Researcher: How does a binder grip a surface where acidic side chains crowd around a hydrophobic patch, with a few basic ones at the rim? That is the problem at this site on a putative nucleotide binding protein with a PIN domain, from Thermococcus. Our binder is a nanobody, and numbering runs sequentially along each chain, not by an antibody scheme.

The target sequence is MVPVINDIVFSEFLFHYIALKTGVSPFTIKKRGEIGKVILTEEPKDFLNQFHVLPTDDEVLEVSYGLIRKHNLLPNDAIILATCLVFEVRNFGTLDSDLKQAGEKEGLNVLP

The starting nanobody is EVQLVESGGGLVQAGGSLRLSCVASGINIGEKSIAWYRQPPGNERDWVATIVLGSTFYADSVKGRFTVSRDNAKNTLYLQMNSLEPEDTATYYCWDTRRRIWGQGTLVTVSS

Backbone model:
């Protein structure tokens, strides 16, 4: 089984990778004009290439609106959950308690 | 070989009802993510509804009038359409999102 992510998780990883690599806020690195230098290394790409990236298409977005209304989720979490449901990803990893509860209510096997 | 075959379309007067069927072969639809889309004449396909596990999601334009259900014994997805409006005129398709398979479609014409 190949692990999967979506566009939201991909973007969040890169944002936090900048902070992790440099020890300072990504906004500070941006002010210095150095974002490209941090991302130039193959490290974040090699790590992310281990995942299959699922698309955020029209159906995912439409289902995410329903999930926001039903579970009081913030938009990124709703899109992540919608991706799992629509693409039949049944094992879902999260430490977020709200997303865990929503995933379980939708029938997913939620892992720590 | 996965196939989806829609049926049940026809001519109906505004305010009327119709039930569409989508018979699947080559997969068991019991826990699959399956959607209904529709394509009005001369327009792009629009999302109508999605059924995932035990949850259903609907476009705002059809909410309260359309209901998706499935019969696992018959390997069939249903779209019950009530209070039909001329704007509902379209070719209706079932769609398997993960496998990216469209049915052939069934035409619904709603006359005023």
């Amino acid at each position: 089984m190949v692990p999967v992510i979506n566009d939201i998780v991909f973007s969040e990883f890169l944002f936090h990778y900048i902070a992790l690599k440099t020890g300072v806020s990504p906004f500070t690195i941006k002010k210095r004009g150095e974002i490209g230098k941090v991302i130039l290394t193959e490290e974040p790409k090699d790590f992310l290439n281990q995942f299959h990236v699922l698309p955020t298409d029209d159906e995912v977005l439409e289902v995410s609106y329903g999930l926001i209304r039903k579970h009081n989720l913030l938009p990124n979490d709703a899109i992540i959950l919608a991706t799992c449901l629509v693409f039949e990803v049944r094992n879902f990893g999260t430490l977020d308690s709200d997303l865990k509860q929503a995933g379980e209510k939708e029938g997913l096997n939620v892992l720590p | 070989e996965v196939q989806l075959v829609e049926s049940g379309g026809g001519l109906v007067q505004a305010g009327g009802s119709l039930r569409l069927s989508c018979v699947a072969s080559g997969i068991n639809i019991g826990e699959k993510s399956i959607a209904w889309y529709r394509q009005p004449p001369g327009n792009e396909r629009d999302w109508v509804a999605t059924i995932v596990l035990g949850s259903t999601f609907y476009a705002d334009s059809v909410k309260g009038r359309f209901t998706v259900s499935r019969d696992n014994a018959k390997n069939t997805l249903y779209l019950q359409m009530n209070s039909l409006e001329p704007e509902d005129t379209a070719t209706y398709y079932c769609w398997d999102t993960r496998r990216r398979i469209w049915g052939q479609g069934t035409l619904v014409t709603v006359s005023s």

Modeller: Every structure and outcome here is a model's prediction about the interface, not a laboratory measurement. At the start, the binder's CDR1 lies along target Val86, Glu88 and Arg90. CDR2 covers a helical patch including target Val63, Leu67 and Leu85, while CDR3 meets target Glu59 and Glu88. Each round mutates the current lead, initially this design, and is compared with it.

Researcher: What happens with Phe57 to Ser, in CDR2?

Modeller: The calculation strongly disfavors it. The binder's ring rests against target Val63, Gly66 and Leu67, and with serine the model cannot place the nanobody reliably. A small polar group probably leaves that patch uncovered.

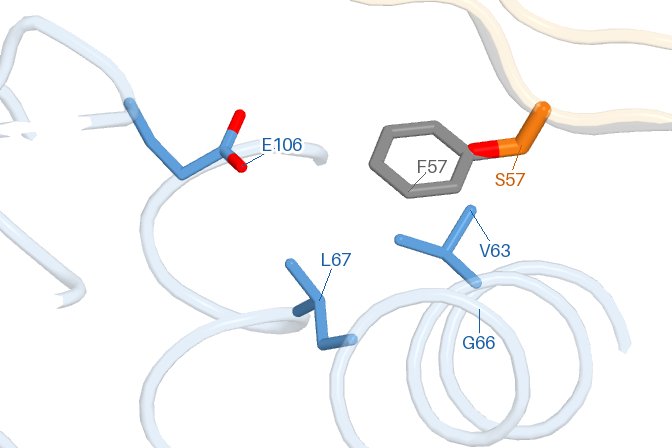
Phe57 to Ser, overlaid on the lead's pose near target Val63, Gly66 and Leu67, with the old side chain gray, the new one orange and target residues blue. Each close-up shows one of several predicted models, with close polar atoms joined by dashes; the text counts only contacts that most of the models share.

Researcher: And Ser33 to Asp in CDR1, with Leu53 to Tyr in CDR2?

Modeller: The pair is predicted to diminish binding sharply. Ser33 hydrogen-bonds to target Glu88 and the backbone of Val86, while Leu53 leans on target Arg90 and Gly107. The variant has no dependable pose. Aspartate may repel Glu88, or tyrosine may be too bulky.

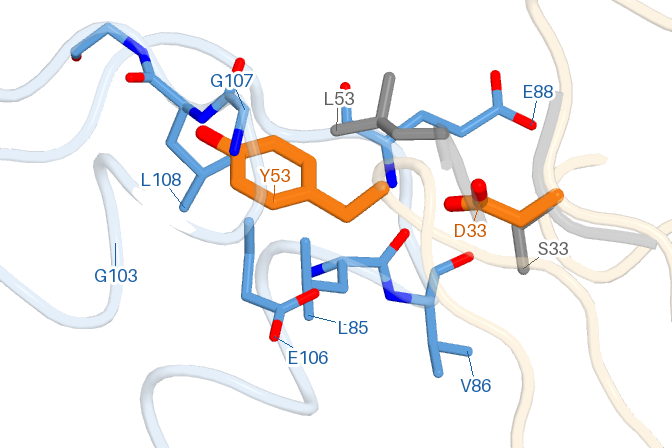
Ser33 to Asp and Leu53 to Tyr, overlaid near target Val86, Glu88 and Gly107.

Researcher: How does Ile34 to Leu fare, in CDR1?

Modeller: It is far less likely to bind, by the model. Ile34 has no consistent contact with the target, yet the variant's placement becomes uncertain. The contacts don't explain this.

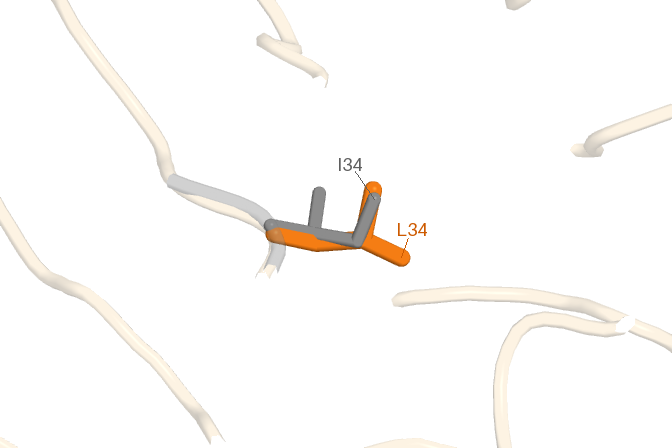
Ile34 to Leu, overlaid with no target residue close enough to draw.

Researcher: What about Glu31 to Lys, in the same loop?

Modeller: The modelled interaction gets much weaker. Glu31 hydrogen-bonds through its backbone to target Arg90, and the variant finds no settled position. Lysine keeps that backbone, so the trouble may be a positive charge beside the arginine.

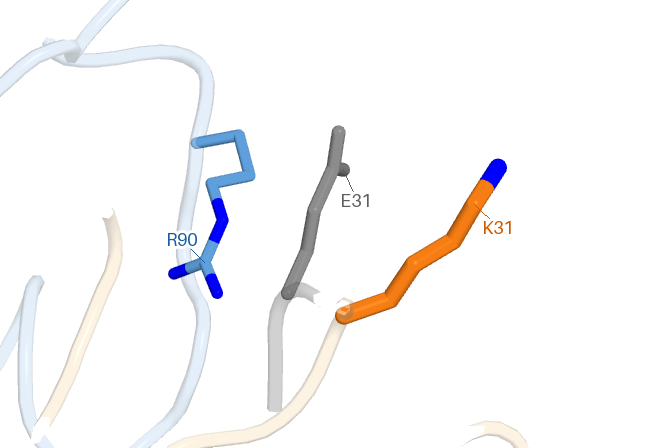
Glu31 to Lys, overlaid beside target Arg90.

Researcher: And Phe57 to Ile?

Modeller: This is heavily disfavored by the calculation, with no trustworthy pose. Isoleucine is hydrophobic, but its branched shape presumably cannot cover target Val63, Gly66 and Leu67 as a flat ring does. The starting design remains the current lead.

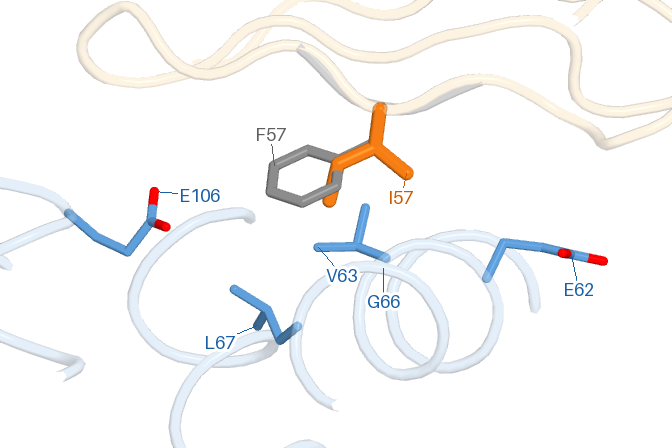
Phe57 to Ile, overlaid near target Val63, Gly66 and Leu67.

Researcher: What comes of Thr50 to Arg in CDR2, with Arg98 to Lys in CDR3?

Modeller: Together they are predicted to boost binding, and this becomes the current lead. Position 50 trades a hydrogen bond to target Glu59 for a salt bridge, and touches target Val86 instead of Val63. Lys98 stays against target Glu88 but loses arginine's hydrogen bond to its backbone. Elsewhere, binder Trp95 gains a hydrogen bond to Glu59, and Ser33 settles against Glu88. Pairing opposite charges plausibly helps, though neither mutation is isolated.

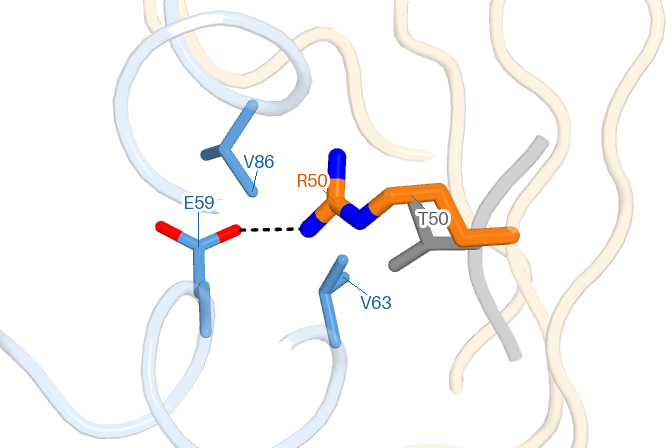
Thr50 to Arg, with target Glu59, Val63 and Val86.

Researcher: How about Arg50 to Thr and Gly54 to Lys in CDR2, plus Thr97 to Ser in CDR3?

Modeller: The modelled interaction gets stronger, and the current lead now carries all three along with Lys98. Thr50 regains its hydrogen bond to target Glu59 and its contact with Val63, so the salt bridge appears dispensable. Ser97 keeps threonine's hydrogen bond to Glu59 and still touches target Val86, but not Phe87. Position 54 has no lasting contact before or after. Binder Tyr37 gains a hydrogen bond to target Asp58, while Ser33 loses its added packing with Glu88. No single mutation can take the credit.

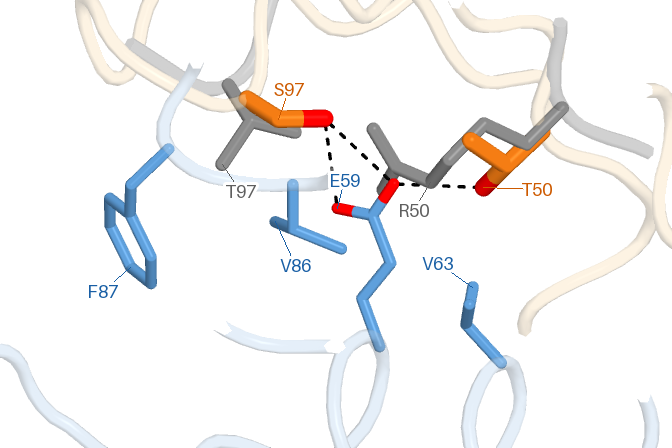
Arg50 to Thr and Thr97 to Ser, with target Glu59, Val63, Val86 and Phe87.

Researcher: What does Ala35 to Arg in CDR1 do, alongside Phe57 to Leu?

Modeller: That variant is much less likely to bind, by the model, and its pose is unresolved. Ala35 only grazes target Glu59, and arginine may not fit there despite its complementary charge. The ring, which here also reaches target Leu85, is lost too, so either could be responsible.

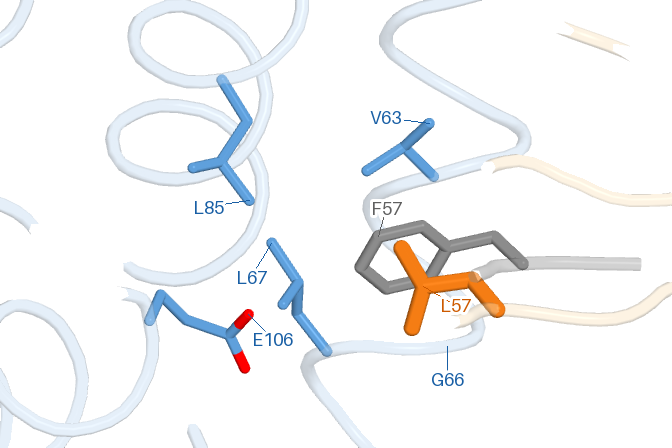
Phe57 to Leu, with target Val63, Gly66, Leu67 and Leu85.

Researcher: And Ser97 to Val?

Modeller: Predicted binding diminishes steeply. Ser97 hydrogen-bonds to target Glu59 beside Val86, whereas valine yields no reliable placement. Valine is roughly threonine's shape, and threonine is accommodated here, which points to the missing hydroxyl.

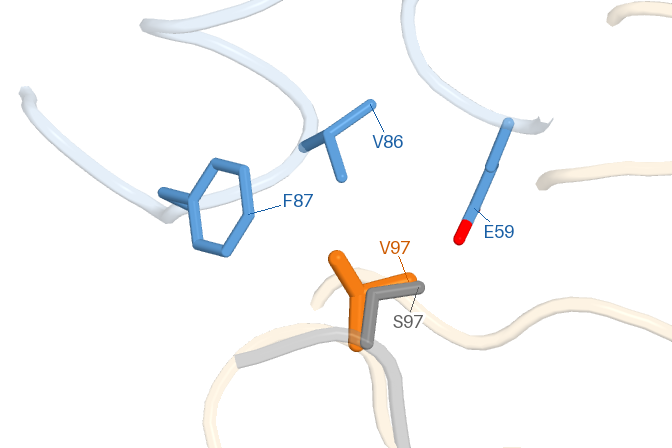
Ser97 to Val, overlaid near target Glu59, Val86 and Phe87.

Researcher: What about Leu53 to Arg with Lys98 to Arg?

Modeller: The calculation disfavors them by a wide margin and settles on no pose. Leu53 lies against target Arg90 and Gly107, and Lys98 against target Phe87 and Glu88. Since the starting design accommodates Arg98, I suspect Arg53, which would put like charges together, but that is an inference.

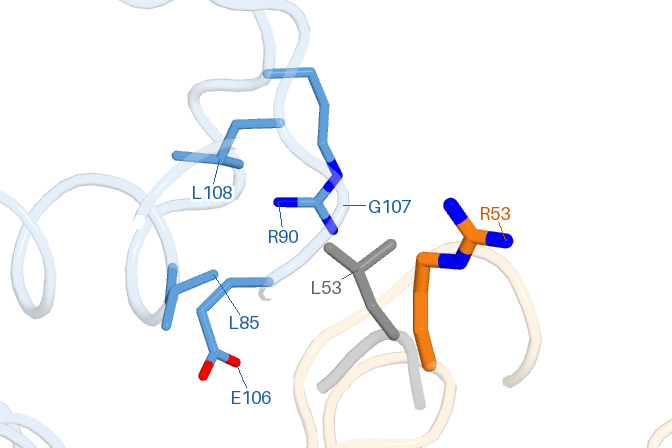
Leu53 to Arg, overlaid near target Leu85, Arg90 and Gly107.

Researcher: How does Ser97 to Met compare with the current lead?

Modeller: Its modelled interaction is far weaker, with no well-defined arrangement. Methionine cannot replace serine's hydrogen bond to target Glu59, and its length may crowd target Val86 and Phe87.

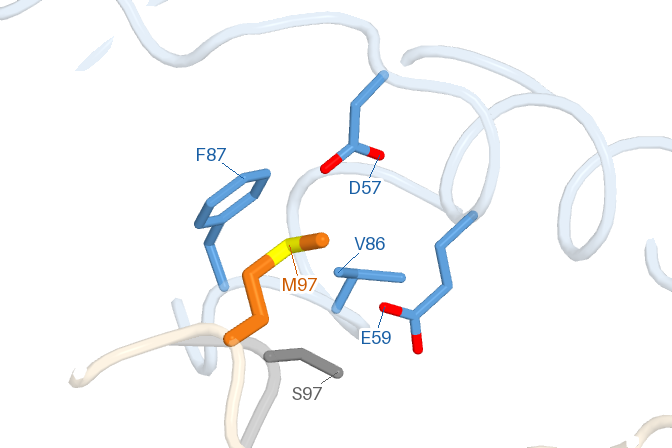
Ser97 to Met, overlaid near target Glu59, Val86 and Phe87.

Researcher: And Lys32 to Arg in CDR1, with Phe57 to Ser?

Modeller: These are predicted to diminish binding greatly. Lys32 rests against target Glu88, and Phe57 covers the helical patch, but the variant cannot be positioned with confidence. Ser57 is disfavored alone in the starting design, so this says little about Arg32.

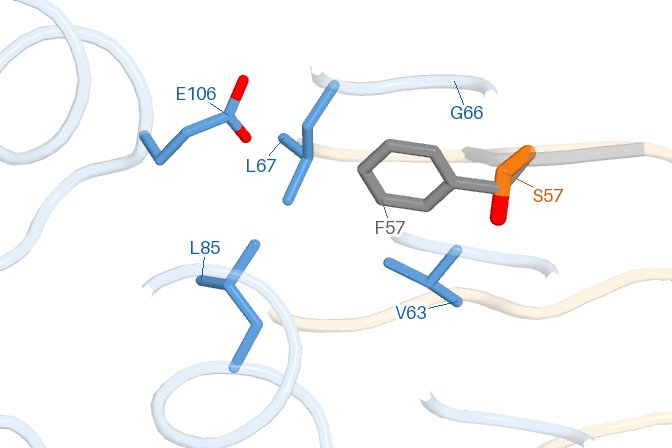
Phe57 to Ser, overlaid near target Val63, Gly66, Leu67 and Leu85.

Researcher: What does Ile34 to Leu do in this background?

Modeller: Here it is favored by the calculation, and it joins the current lead. Neither side chain makes consistent contact with the target, though binder Tyr37 now nestles against target Asp58. This position usually faces the nanobody core, so leucine might shift its neighbors. The contacts don't explain the reversal from the earlier round, which cautions against judging a mutation in only one background.

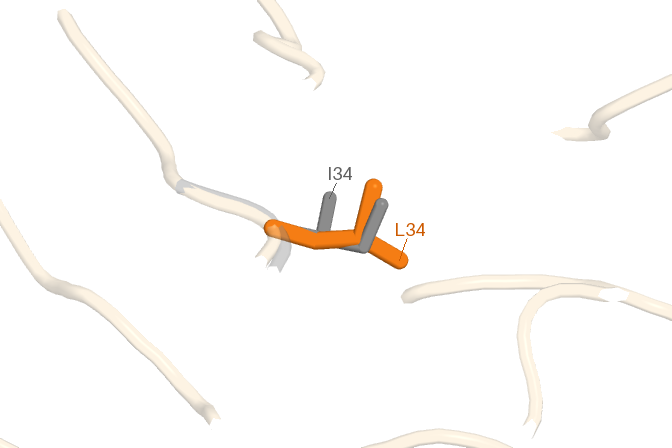
Ile34 to Leu, with no target residue close enough to draw.

Researcher: And Phe57 to Leu by itself?

Modeller: By the model, it is far less likely to bind. The ring's contacts with target Val63, Gly66 and Leu67 give way to an uncertain pose. With serine and isoleucine also disfavored, the patch seems to need a broad, flat side chain, perhaps because glycine leaves room for a ring against the helix.

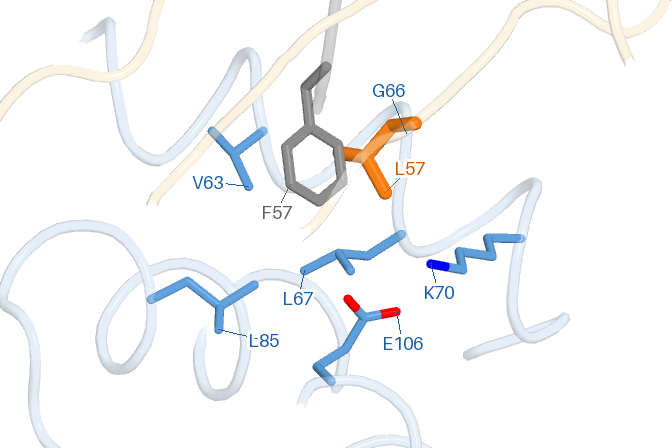
Phe57 to Leu, with target Val63, Gly66, Leu67 and Leu85.

Researcher: What follows from Lys32 to Leu, Ser55 to Gly and Arg99 to Leu, across the three loops?

Modeller: The modelled interaction gets much weaker, and no convincing pose emerges. Lys32 touches target Glu88, Arg99 forms a salt bridge with it, and Ser55 hydrogen-bonds to target Lys70 and Glu106. The replacements remove all those polar groups at once, so their effects cannot be separated.

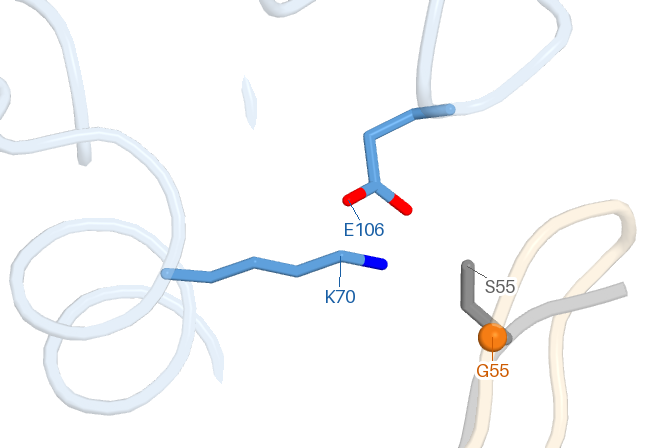
Ser55 to Gly, overlaid near target Lys70 and Glu106.

Researcher: And Arg100 to Leu, in CDR3?

Modeller: The calculation strongly disfavors it. In the current lead, Arg100 forms a salt bridge with target Asp57. Leucine makes no lasting contact, and binder Lys98 also slips away from target Phe87. As a lone mutation, it suggests that this charge pair helps hold the loop in place.

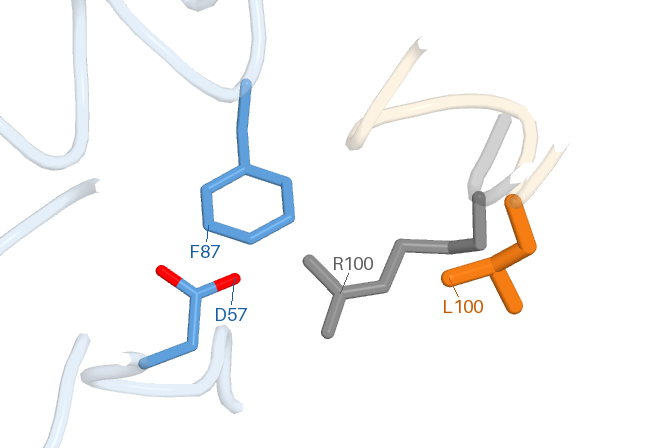
Arg100 to Leu, with target Asp57 and Phe87.

Researcher: How do Thr50 to Ser and Ser55 to Met fare?

Modeller: Binding is predicted to diminish markedly, and the placement becomes unreliable. Ser50 keeps a hydroxyl for target Glu59 but lacks the methyl that may touch Val63. Met55 cannot reproduce serine's hydrogen bonds to target Lys70 and Glu106. Either loss could matter.

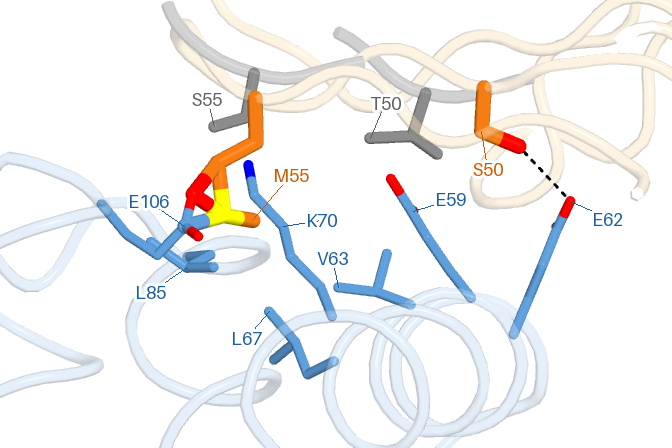
Thr50 to Ser and Ser55 to Met, with target Glu59, Val63, Lys70 and Glu106.

Researcher: What about Lys32 to Thr, Ser55 to His and Arg100 to Met?

Modeller: This combination is much less likely to bind, by the model, and has no credible pose. It removes the positive charges beside target Glu88 and Asp57, and puts a ring where serine fits against target Lys70 and Glu106. Losing Arg100 might suffice, judging from the leucine variant.

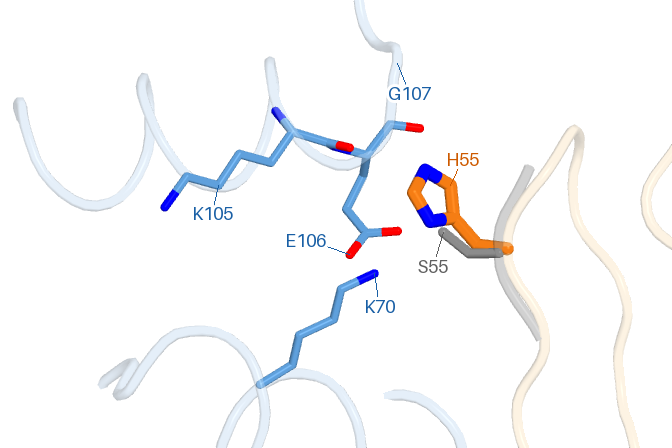
Ser55 to His, overlaid near target Lys70 and Glu106.

Researcher: And Ser97 to Asp with Arg99 to Gln?

Modeller: The modelled interaction gets far weaker. Asp97 touches target Val86 and Phe87, but replaces the hydrogen bond to Glu59 with a negative charge near both Glu59 and Asp57. Gln99 loses the salt bridge to target Glu88, which binder Lys32 takes up. Binder Ser33 also loses its hydrogen bond to Val86, and Tyr37 lets go of target Asp58. Repulsion and the lost arginine probably both contribute.

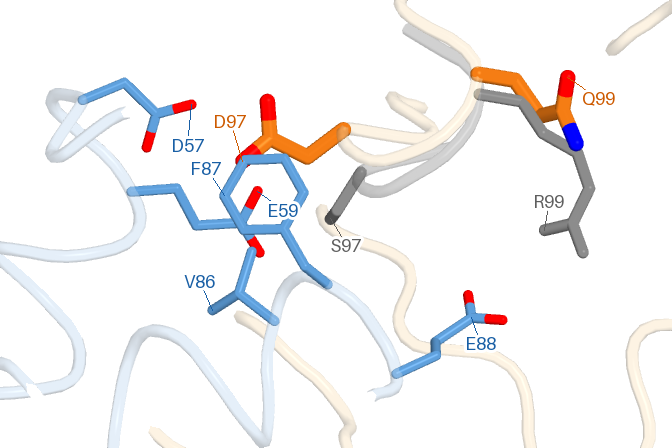
Ser97 to Asp and Arg99 to Gln, with target Asp57, Glu59 and Glu88.

Researcher: Which design comes out best overall?

Modeller: The current lead, carrying Ile34 to Leu, Gly54 to Lys, Thr97 to Ser and Arg98 to Lys. The calculation favors it greatly over the start, although confidence in its predicted interface is only moderate.

Its sequence is EVQLVESGGGLVQAGGSLRLSCVASGINIGEKSLAWYRQPPGNERDWVATIVLKSTFYADSVKGRFTVSRDNAKNTLYLQMNSLEPEDTATYYCWDSKRRIWGQGTLVTVSS

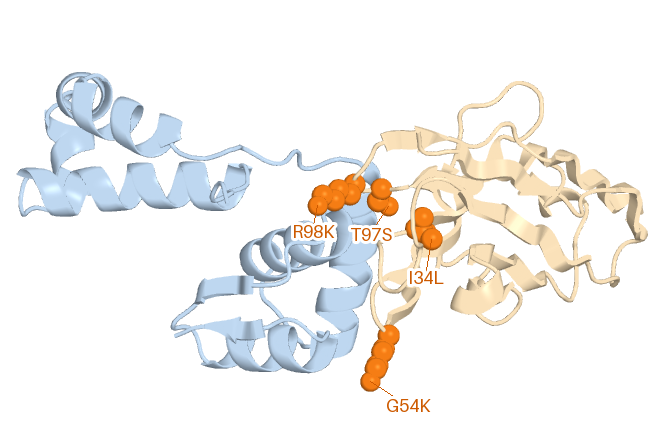
The final complex, with the target pale blue, the binder pale orange and side chains that differ from the start as orange spheres.

Researcher: So what does this target want from a binder?

Modeller: The predictions favor keeping phenylalanine at binder position 57, over target Val63, Gly66 and Leu67. They favor a small hydroxyl side chain at 97 for target Glu59, which binder Thr50 and Trp95 also hydrogen-bond, and arginine at 100 for target Asp57.

They also favor keeping Arg99 and Lys32 by target Glu88, Ser33 at the backbone of target Val86, Ser55 by target Lys70 and Glu106, and Leu53 against target Arg90 and Gly107, though these positions change only in combinations. Leucine at 34 is favored only in the later background.

What they disfavor is a small or aliphatic replacement for the ring, a hydrophobic or acidic residue at 97, and stripping positive charge from CDR3. Positive charge is not welcome everywhere, however: near target Arg90, the predictions favor leaving it out.